# Refining a minibinder against a bacterial DNA polymerase

The starting design is a 63-residue minibinder that lays two helices against a largely helical patch of a bacterial DNA polymerase, shown here as what may be a single domain.

Target: MNQPIVWVHGDCLSPKNPALQEYANAPAVWVWDDALITEWQLSLKRLTFIYECLLELPVVIRRGDVAQEILAFSQEHNANLVVTAASPSPRFNDICKQIEHSVAVEVLEVEPFFEYDGYIDLKRFSRYWKVAEKYVFE

Starting binder: MPEIDILIELLMRAVKQNDPETAERLVRLIERQLPPGGRARLYEDDDGNIYVVFSDGRAIRLN

Here is the predicted structure of the unmutated complex.
């Protein structure tokens, strides 16, 4: 039986990552992509912080191109699904599209760290239900 | 171990940037990747070469 893999990226480096929580028994991977690090000019202090976070997460570290290493990891584990947390990064959708050519991708919404003055962001809690209810019951 | 290689490369950057605080953080992270009892420390020789030295006797030049 195939199981999913979890892709952890820099926009959700937390044990509360919904992909890690919902798929706690699935293999999880972080990709150390030197080309992206150079292109985004990530500082030494930021990279050190990222590594400190990674040591507290149940992830395996790979090194290479993000999409290529995620596809290789999925093949190693015979996965038919890659699960990941949503990211506002401009490259996130492009990477997901690259992966989707070979393996399905499930993107989970992340609860934002913010305080509402009497409002609740229902978009994160009802997104799946609203979409599924519309198409399933119509 | 790609994890140790990544950390060594970051440590080289810290040394070349003259950032001793970050270098010490990275040495501690390297130690966490070693087998139990493994230790690492920085060493500078008289010529200004800086190394990370491991308790098993290995040394890697950082600059």
């Amino acid at each position: 039986m195939n199981q999913p893999i979890v892709w952890v990226h820099g926009d959700c480096l937390s044990p509360k990552n919904p992909a890690l929580q919902e798929y706690a028994n699935a293999p999880a991977v972080w990709v150390w992509d030197d080309a992206l690090i150079t292109e985004w000019q990530l500082s030494l202090k930021r990279l050190t912080f990222i590594y400190e976070c990674l040591l507290e997460l149940p992830v395996v570290i790979r090194r290479g191109d993000v999409a290529q290493e995620i596809l290789a990891f999925s093949q190693e584990h015979n996965a038919n699904l890659v699960v990941t947390a949503a990211s506002p990064s401009p490259r996130f959708n492009d990477i997901c599209k690259q992966i989707e050519h070979s393996v399905a991708v499930e993107v989970l919404e992340v609860e934002p760290f913010f305080e509402y003055d009497g409002y609740i962001d229902l978009k994160r809690f009802s997104r799946y239900w609203k979409v599924a209810e519309k198409y399933v019951f119509e | 171990m790609p994890e140790i290689d990544i950390l060594i490369e970051l440590l080289m950057r810290a040394v070349k940037q003259n950032d001793p605080e970050t270098a010490e953080r990275l040495v501690r992270l390297i130690e966490r990747q070693l087998p139990p009892g493994g230790r690492a420390r920085l060493y500078e020789d008289d010529d200004g070469n800086i190394y990370v030295v491991f308790s098993d006797g290995r040394a890697i030049r950082l600059n």

On the binder's first helix, I6, L7 and L10 together cover target W32, L44, L47 and Y51. The second helix runs along target T48, Y51, E52 and L55. Salt bridges surround this patch, linking binder E9, D19, R25 and R32 to target R63, K45, E52 and E56, respectively.

All structures and binding outcomes here are computer predictions, not measurements. Each candidate adds substitutions to the incumbent, the best design so far, and they carry forward only if it takes the incumbent's place.

## Around target Y51 and the hydrophobic patch

The first candidate is L7E/L29V/R32Y. Binder L7 and L29 rest on target Y51, L29 also meets E52, and R32 touches L55 while pairing with E56. With these substitutions, predicted affinity falls. E7 hydrogen-bonds to Y51 and V29 lies against Y51 and L55, but Y32 loses the salt bridge. That loss, or the new charge beside an aromatic ring, may be the cost.

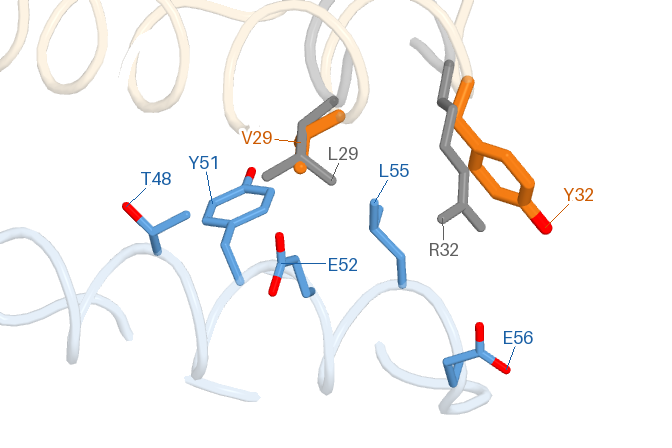
L29V and R32Y near target Y51, L55 and E56, with old side chains gray, new ones orange and target residues blue. Dashes in these pictures mark polar contacts in a single prediction; the description keeps to bonds found in a majority of the models.

In P2W/L10W/R25N, binder P2 only grazes target I61, L10 nestles among W32, L44 and L47, and R25 lies on T48 and pairs with E52. Versus the incumbent, this candidate is predicted to bind far worse. It has no reliable placement on the target. Tryptophan may overfill the leucine's site, and asparagine cannot replace a salt bridge.

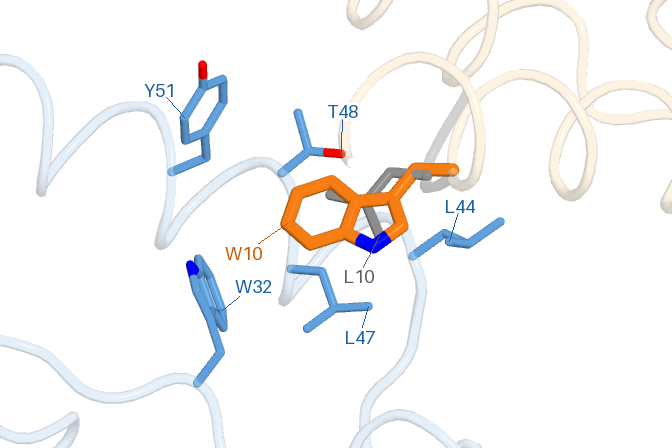
L10W beside target W32, L44 and L47.

L7P/Q17E/L29I changes two binder leucines that contact target Y51, along with Q17, which brushes L44. Upon these substitutions, the complex is predicted to form far more readily, and the candidate becomes the incumbent. P7 and I29 keep their predecessors' partners, and E17 settles against L44. Binder R13 gains a hydrogen bond to the backbone of target L42, and Q33 gains one to Y51, although R32 leaves L55. Proline is often tolerated near a helix's start and may help reseat the binder, but no substitution can be credited alone.

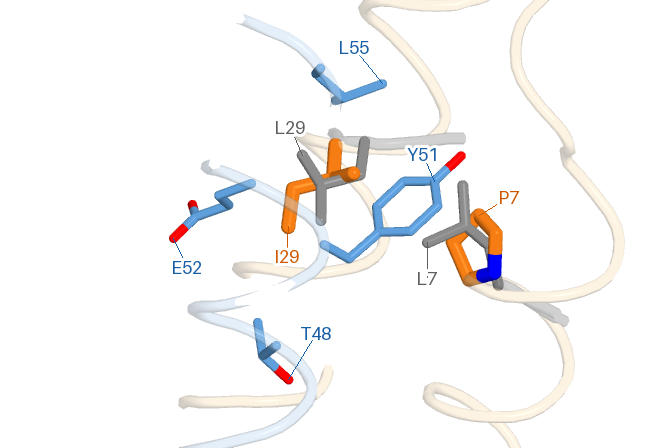
L29I and L7P around target Y51 and E52.

## The flanks at target L44, K45 and R63

E3D/T22I alters binder E3, now scarcely touching target Y51, and T22, which sits on L44 and hydrogen-bonds to K45. Predicted binding after the change: greatly reduced. No dependable binding arrangement emerges. Isoleucine lacks threonine's hydroxyl, so losing the bond to K45 is one plausible cause.

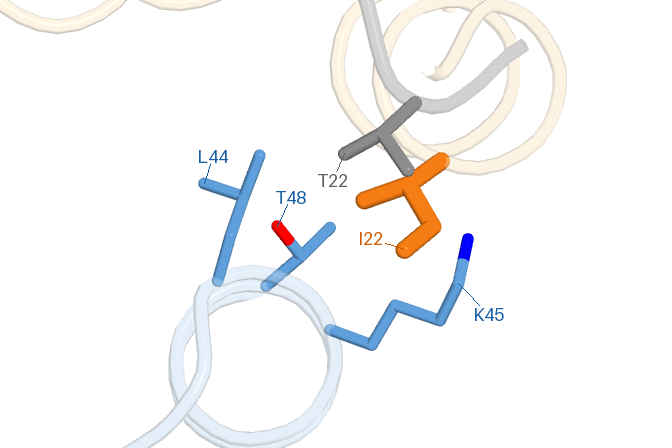
T22I overlaid on the earlier design's pose, near target L44 and K45.

P7I/E9R replaces the binder's proline on target Y51 and the glutamate that pairs with R63, close to the like-charged D34. The modelled affinity drops sharply, and the binder's position becomes uncertain. Arginine might suit D34, but it would face R63 with a repelling charge. Removing the proline may also matter.

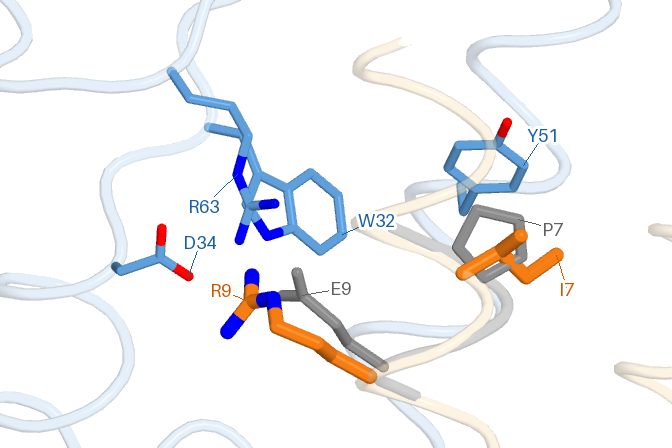
E9R and P7I overlaid on the earlier design's pose, near target D34, Y51 and R63.

In A14Y/Q33V, binder A14 lies at the fringe of target L44, while Q33 hydrogen-bonds to Y51 and rests against it and L55. Against the incumbent, the candidate is expected to bind far worse. Its docking is unresolved. Tyrosine may not fit where alanine does, and valine's side chain cannot hydrogen-bond.

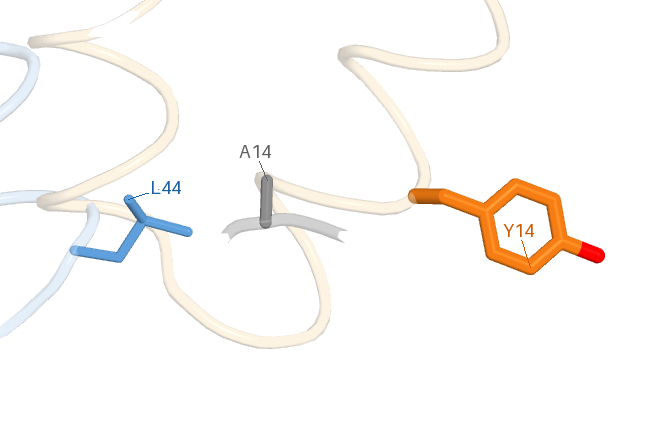
A14Y overlaid on the earlier design's pose, beside target L44.

E3A/E17D shortens two binder glutamates, E3 at the edge of target Y51 and E17 against L44. The complex is predicted to form much less readily. The backbone of A3 hydrogen-bonds to Y51, but D17 hardly reaches L44. Binder L10 loses target W32 and R13 loses L42, while I29 and R32 gain L55. This suggests a shift toward the second helix at the expense of the first.

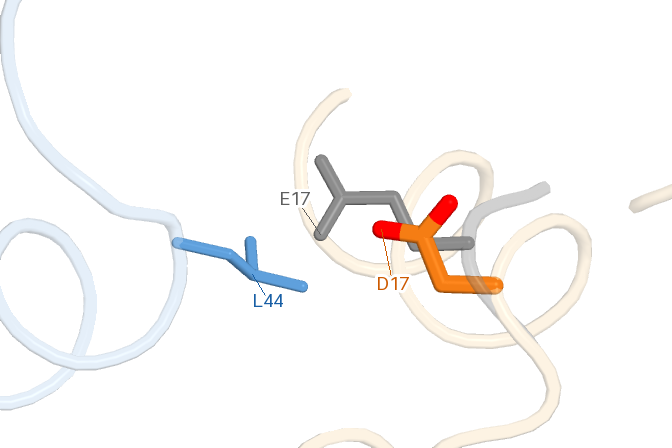
E17D beside target L44.

M1P/D5E/T22I involves binder M1, which has no stable target contact, D5, which pairs with R63 in the incumbent, and T22 on L44 and K45. Predicted binding: reduced. P1 and E5 hold no steady contacts, and I22 touches L44 and K45 without a hydrogen bond. Binder L10 again loses W32, and R13 trades L42 for W40. The new nonpolar contacts apparently do not repay these losses.

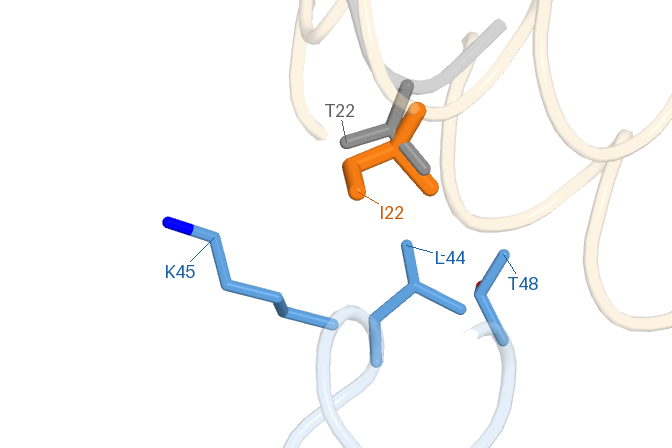
T22I among target L44, K45 and T48.

E9D/L10E/R25K changes the binder's salt-bridge partners for target R63 and E52, plus the leucine among W32, L44 and L47. Computed affinity falls steeply, with no trustworthy model of the complex. Positions 9 and 25 keep their charges but lose reach. The likelier problem is E10, since burying a carboxylate among hydrophobic side chains is costly.

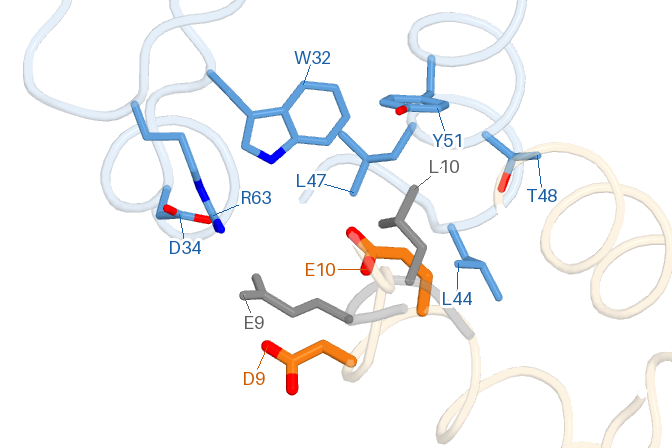
L10E and E9D overlaid on the earlier design's pose, near target W32, L44, L47 and R63.

D5M/E9L/E17K replaces both binder acids paired with target R63, and the glutamate on L44. Versus the incumbent, it is predicted to bind far worse. The binder finds no well-defined seat. Methionine and leucine cannot balance R63's charge, which probably contributes, though the charge reversal at 17 could too.

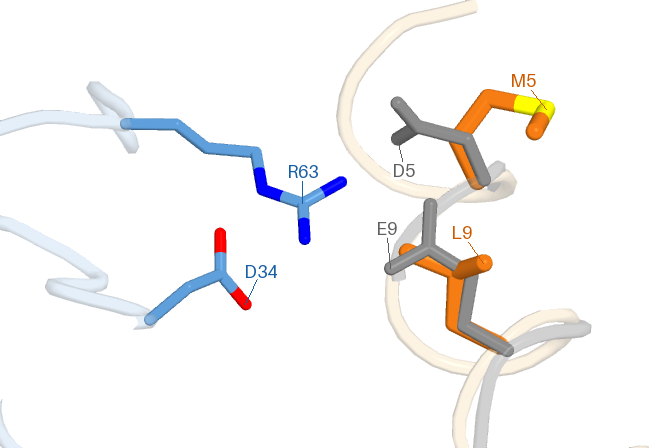
E9L and D5M overlaid on the earlier design's pose, near target D34 and R63.

In D5Y/P7V/D19E, binder D5 and D19 form salt bridges with target R63 and K45, and P7 rests on Y51. Upon substitution, the complex is expected to form far less readily. V7 still meets Y51, but Y5 has no stable partner, and E19 touches L44 without pairing with K45. Binder T22 also loses its bond to K45, and E17 leaves L44. Keeping the charge at 19 seems insufficient when the side chain's length changes.

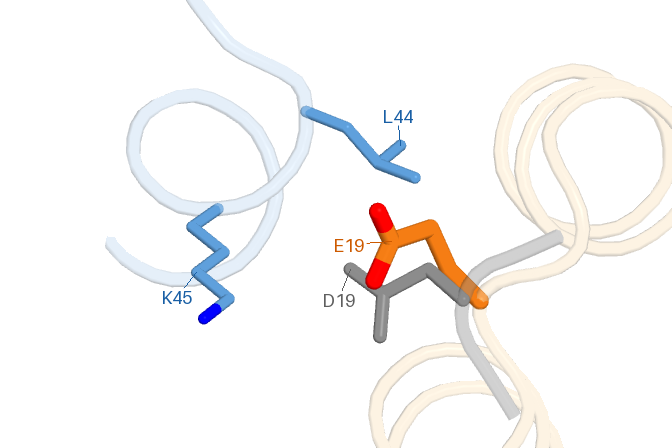
D19E beside target L44 and K45.

## The binder's N-terminal loop and helices

E3D/I4L falls in the binder's opening loop, where E3 skims target Y51 and I4 has no lasting contact. Predicted binding after these substitutions: improved, making this the incumbent. Neither D3 nor L4 steadily touches the target, so contacts do not explain the gain. Since E3D is tolerated here, T22I becomes the stronger suspect in E3D/T22I.

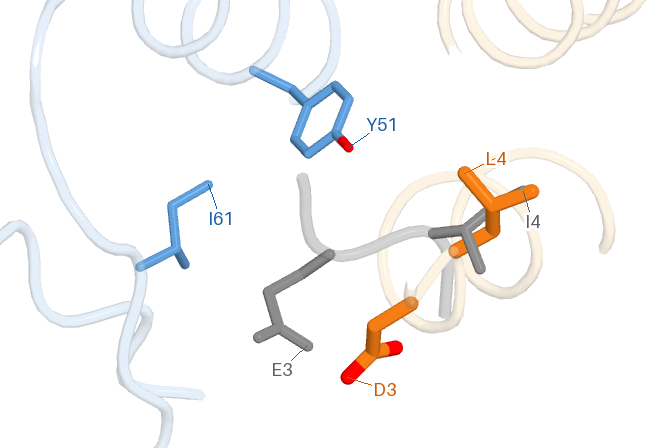
E3D and I4L near target Y51 and I61.

L10V/R25Q shrinks the binder leucine among target W32, L44 and L47 and neutralizes the arginine paired with E52. Predicted affinity falls a long way, and no convincing docked arrangement appears. Valine may underfill the site. However, every candidate that changes L10 also changes R25, so their effects cannot be separated.

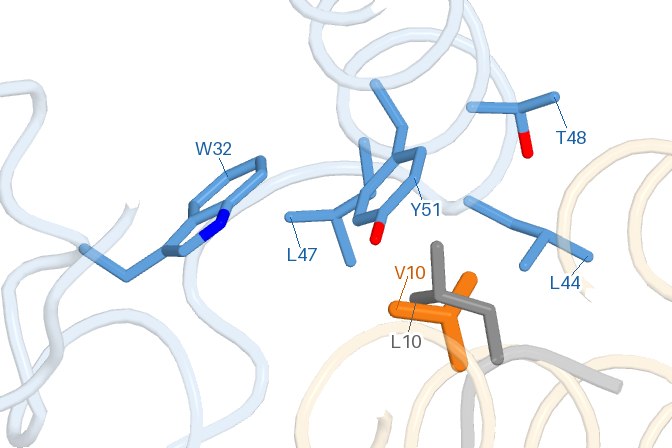
L10V beside target W32, L44 and L47.

D19V/Q33Y replaces binder D19, which touches target L44 and pairs with K45, and Q33, which contacts L55 and hydrogen-bonds to Y51. Compared with the incumbent, modelled binding is far worse. Where the binder sits is unclear. Valine cannot pair with lysine, and a rigid tyrosine may be unable to reproduce glutamine's bond.

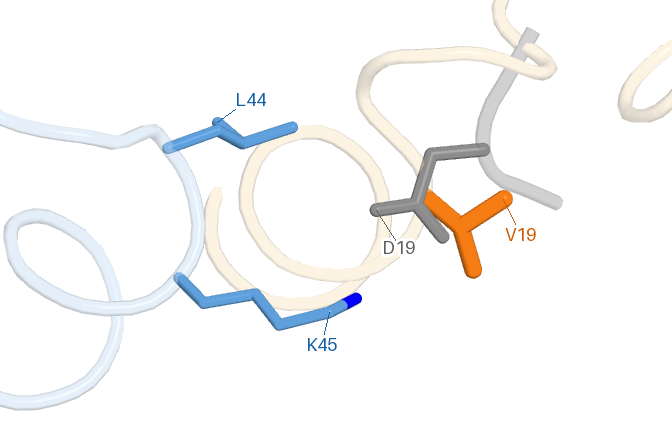
D19V overlaid on the earlier design's pose, near target L44 and K45.

## Hydrogen bonds to target L42, K45 and Y51

In R13E/T22I/E24Q, binder R13 and T22 both lie on target L44, hydrogen-bonding to the L42 backbone and K45, respectively. E24 has no steady contact. The complex is predicted to form far less readily. E13 and I22 stay on L44 but lose both bonds, and Q24 remains uninvolved. Binder D19 also loses its salt bridge and L10 loses W32, suggesting that the polar contacts help position the hydrophobic ones.

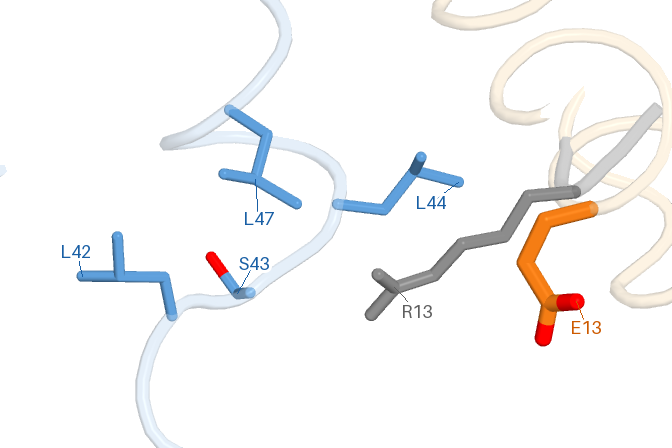
R13E near target L42, S43 and L44.

R13E/Q33K changes the binder residues that hydrogen-bond to target L42 and Y51. Expected binding: reduced. K33 keeps glutamine's contacts with Y51 and L55, including a hydrogen bond, while E13 retains only L44. The likelier cause is R13E, because a carboxylate cannot donate a hydrogen bond to a backbone carbonyl as arginine can.

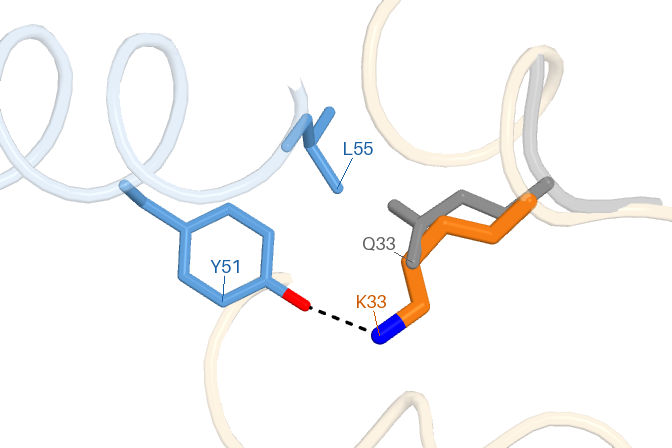
Q33K beside target Y51 and L55.

R13E/T22I/Y43E combines changes to the binder's partners for target L42 and K45 with one at binder Y43, a strand residue without stable target contact. Predicted affinity falls. E43 stays out of the interface, both hydrogen bonds disappear, and the binder's D19 and L10 again lose target K45 and W32. Those last two contacts survive in R13E/Q33K, which implicates T22I in their loss.

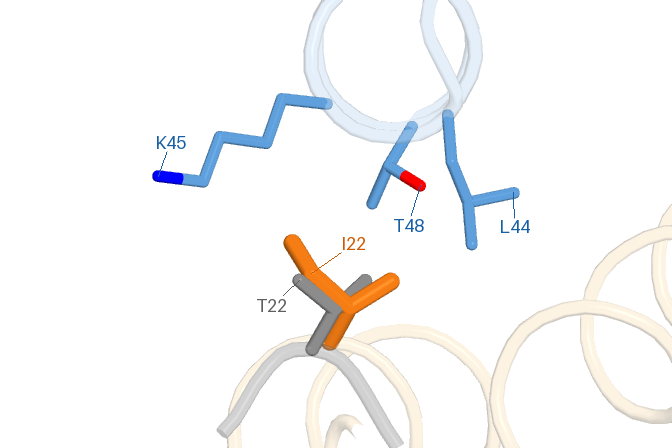
T22I next to target L44, K45 and T48.

## What this target wants from a binder

The best design carries E3D/I4L/L7P/Q17E/L29I. It is predicted to bind far better than the start, with a confidently modelled interface.

Final binder: MPDLDIPIELLMRAVKENDPETAERLVRIIERQLPPGGRARLYEDDDGNIYVVFSDGRAIRLN

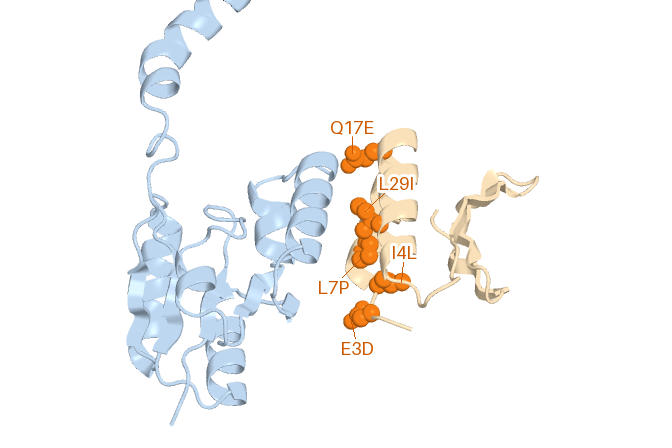
The final complex, with the target pale blue, the binder pale orange and side chains that differ from the start as orange spheres.

The predictions favor a hydrophobic center of modestly sized side chains. Binder L10 sits among target W32, L44 and L47, I6, P7 and I29 surround Y51, and L26 covers T48. I6 and L26 are never varied, so their role rests on contacts alone.

Around that center, the predictions favor well-placed polar groups. Binder E9 and D19 supply acids for target R63 and K45, while R25 and R32 supply bases for E52 and E56. Binder R13, T22 and Q33 hydrogen-bond to the target's L42 backbone, K45 and Y51, and E17 is long enough to lie on L44.

They disfavor a larger, smaller or charged residue at binder position 10, an acid at 13, isoleucine at 22, and removing or resizing the salt-bridge partners. Extra contact with target L55 does not appear to make up for losses along the first helix. Because every candidate combines substitutions, these position-by-position preferences remain inferences.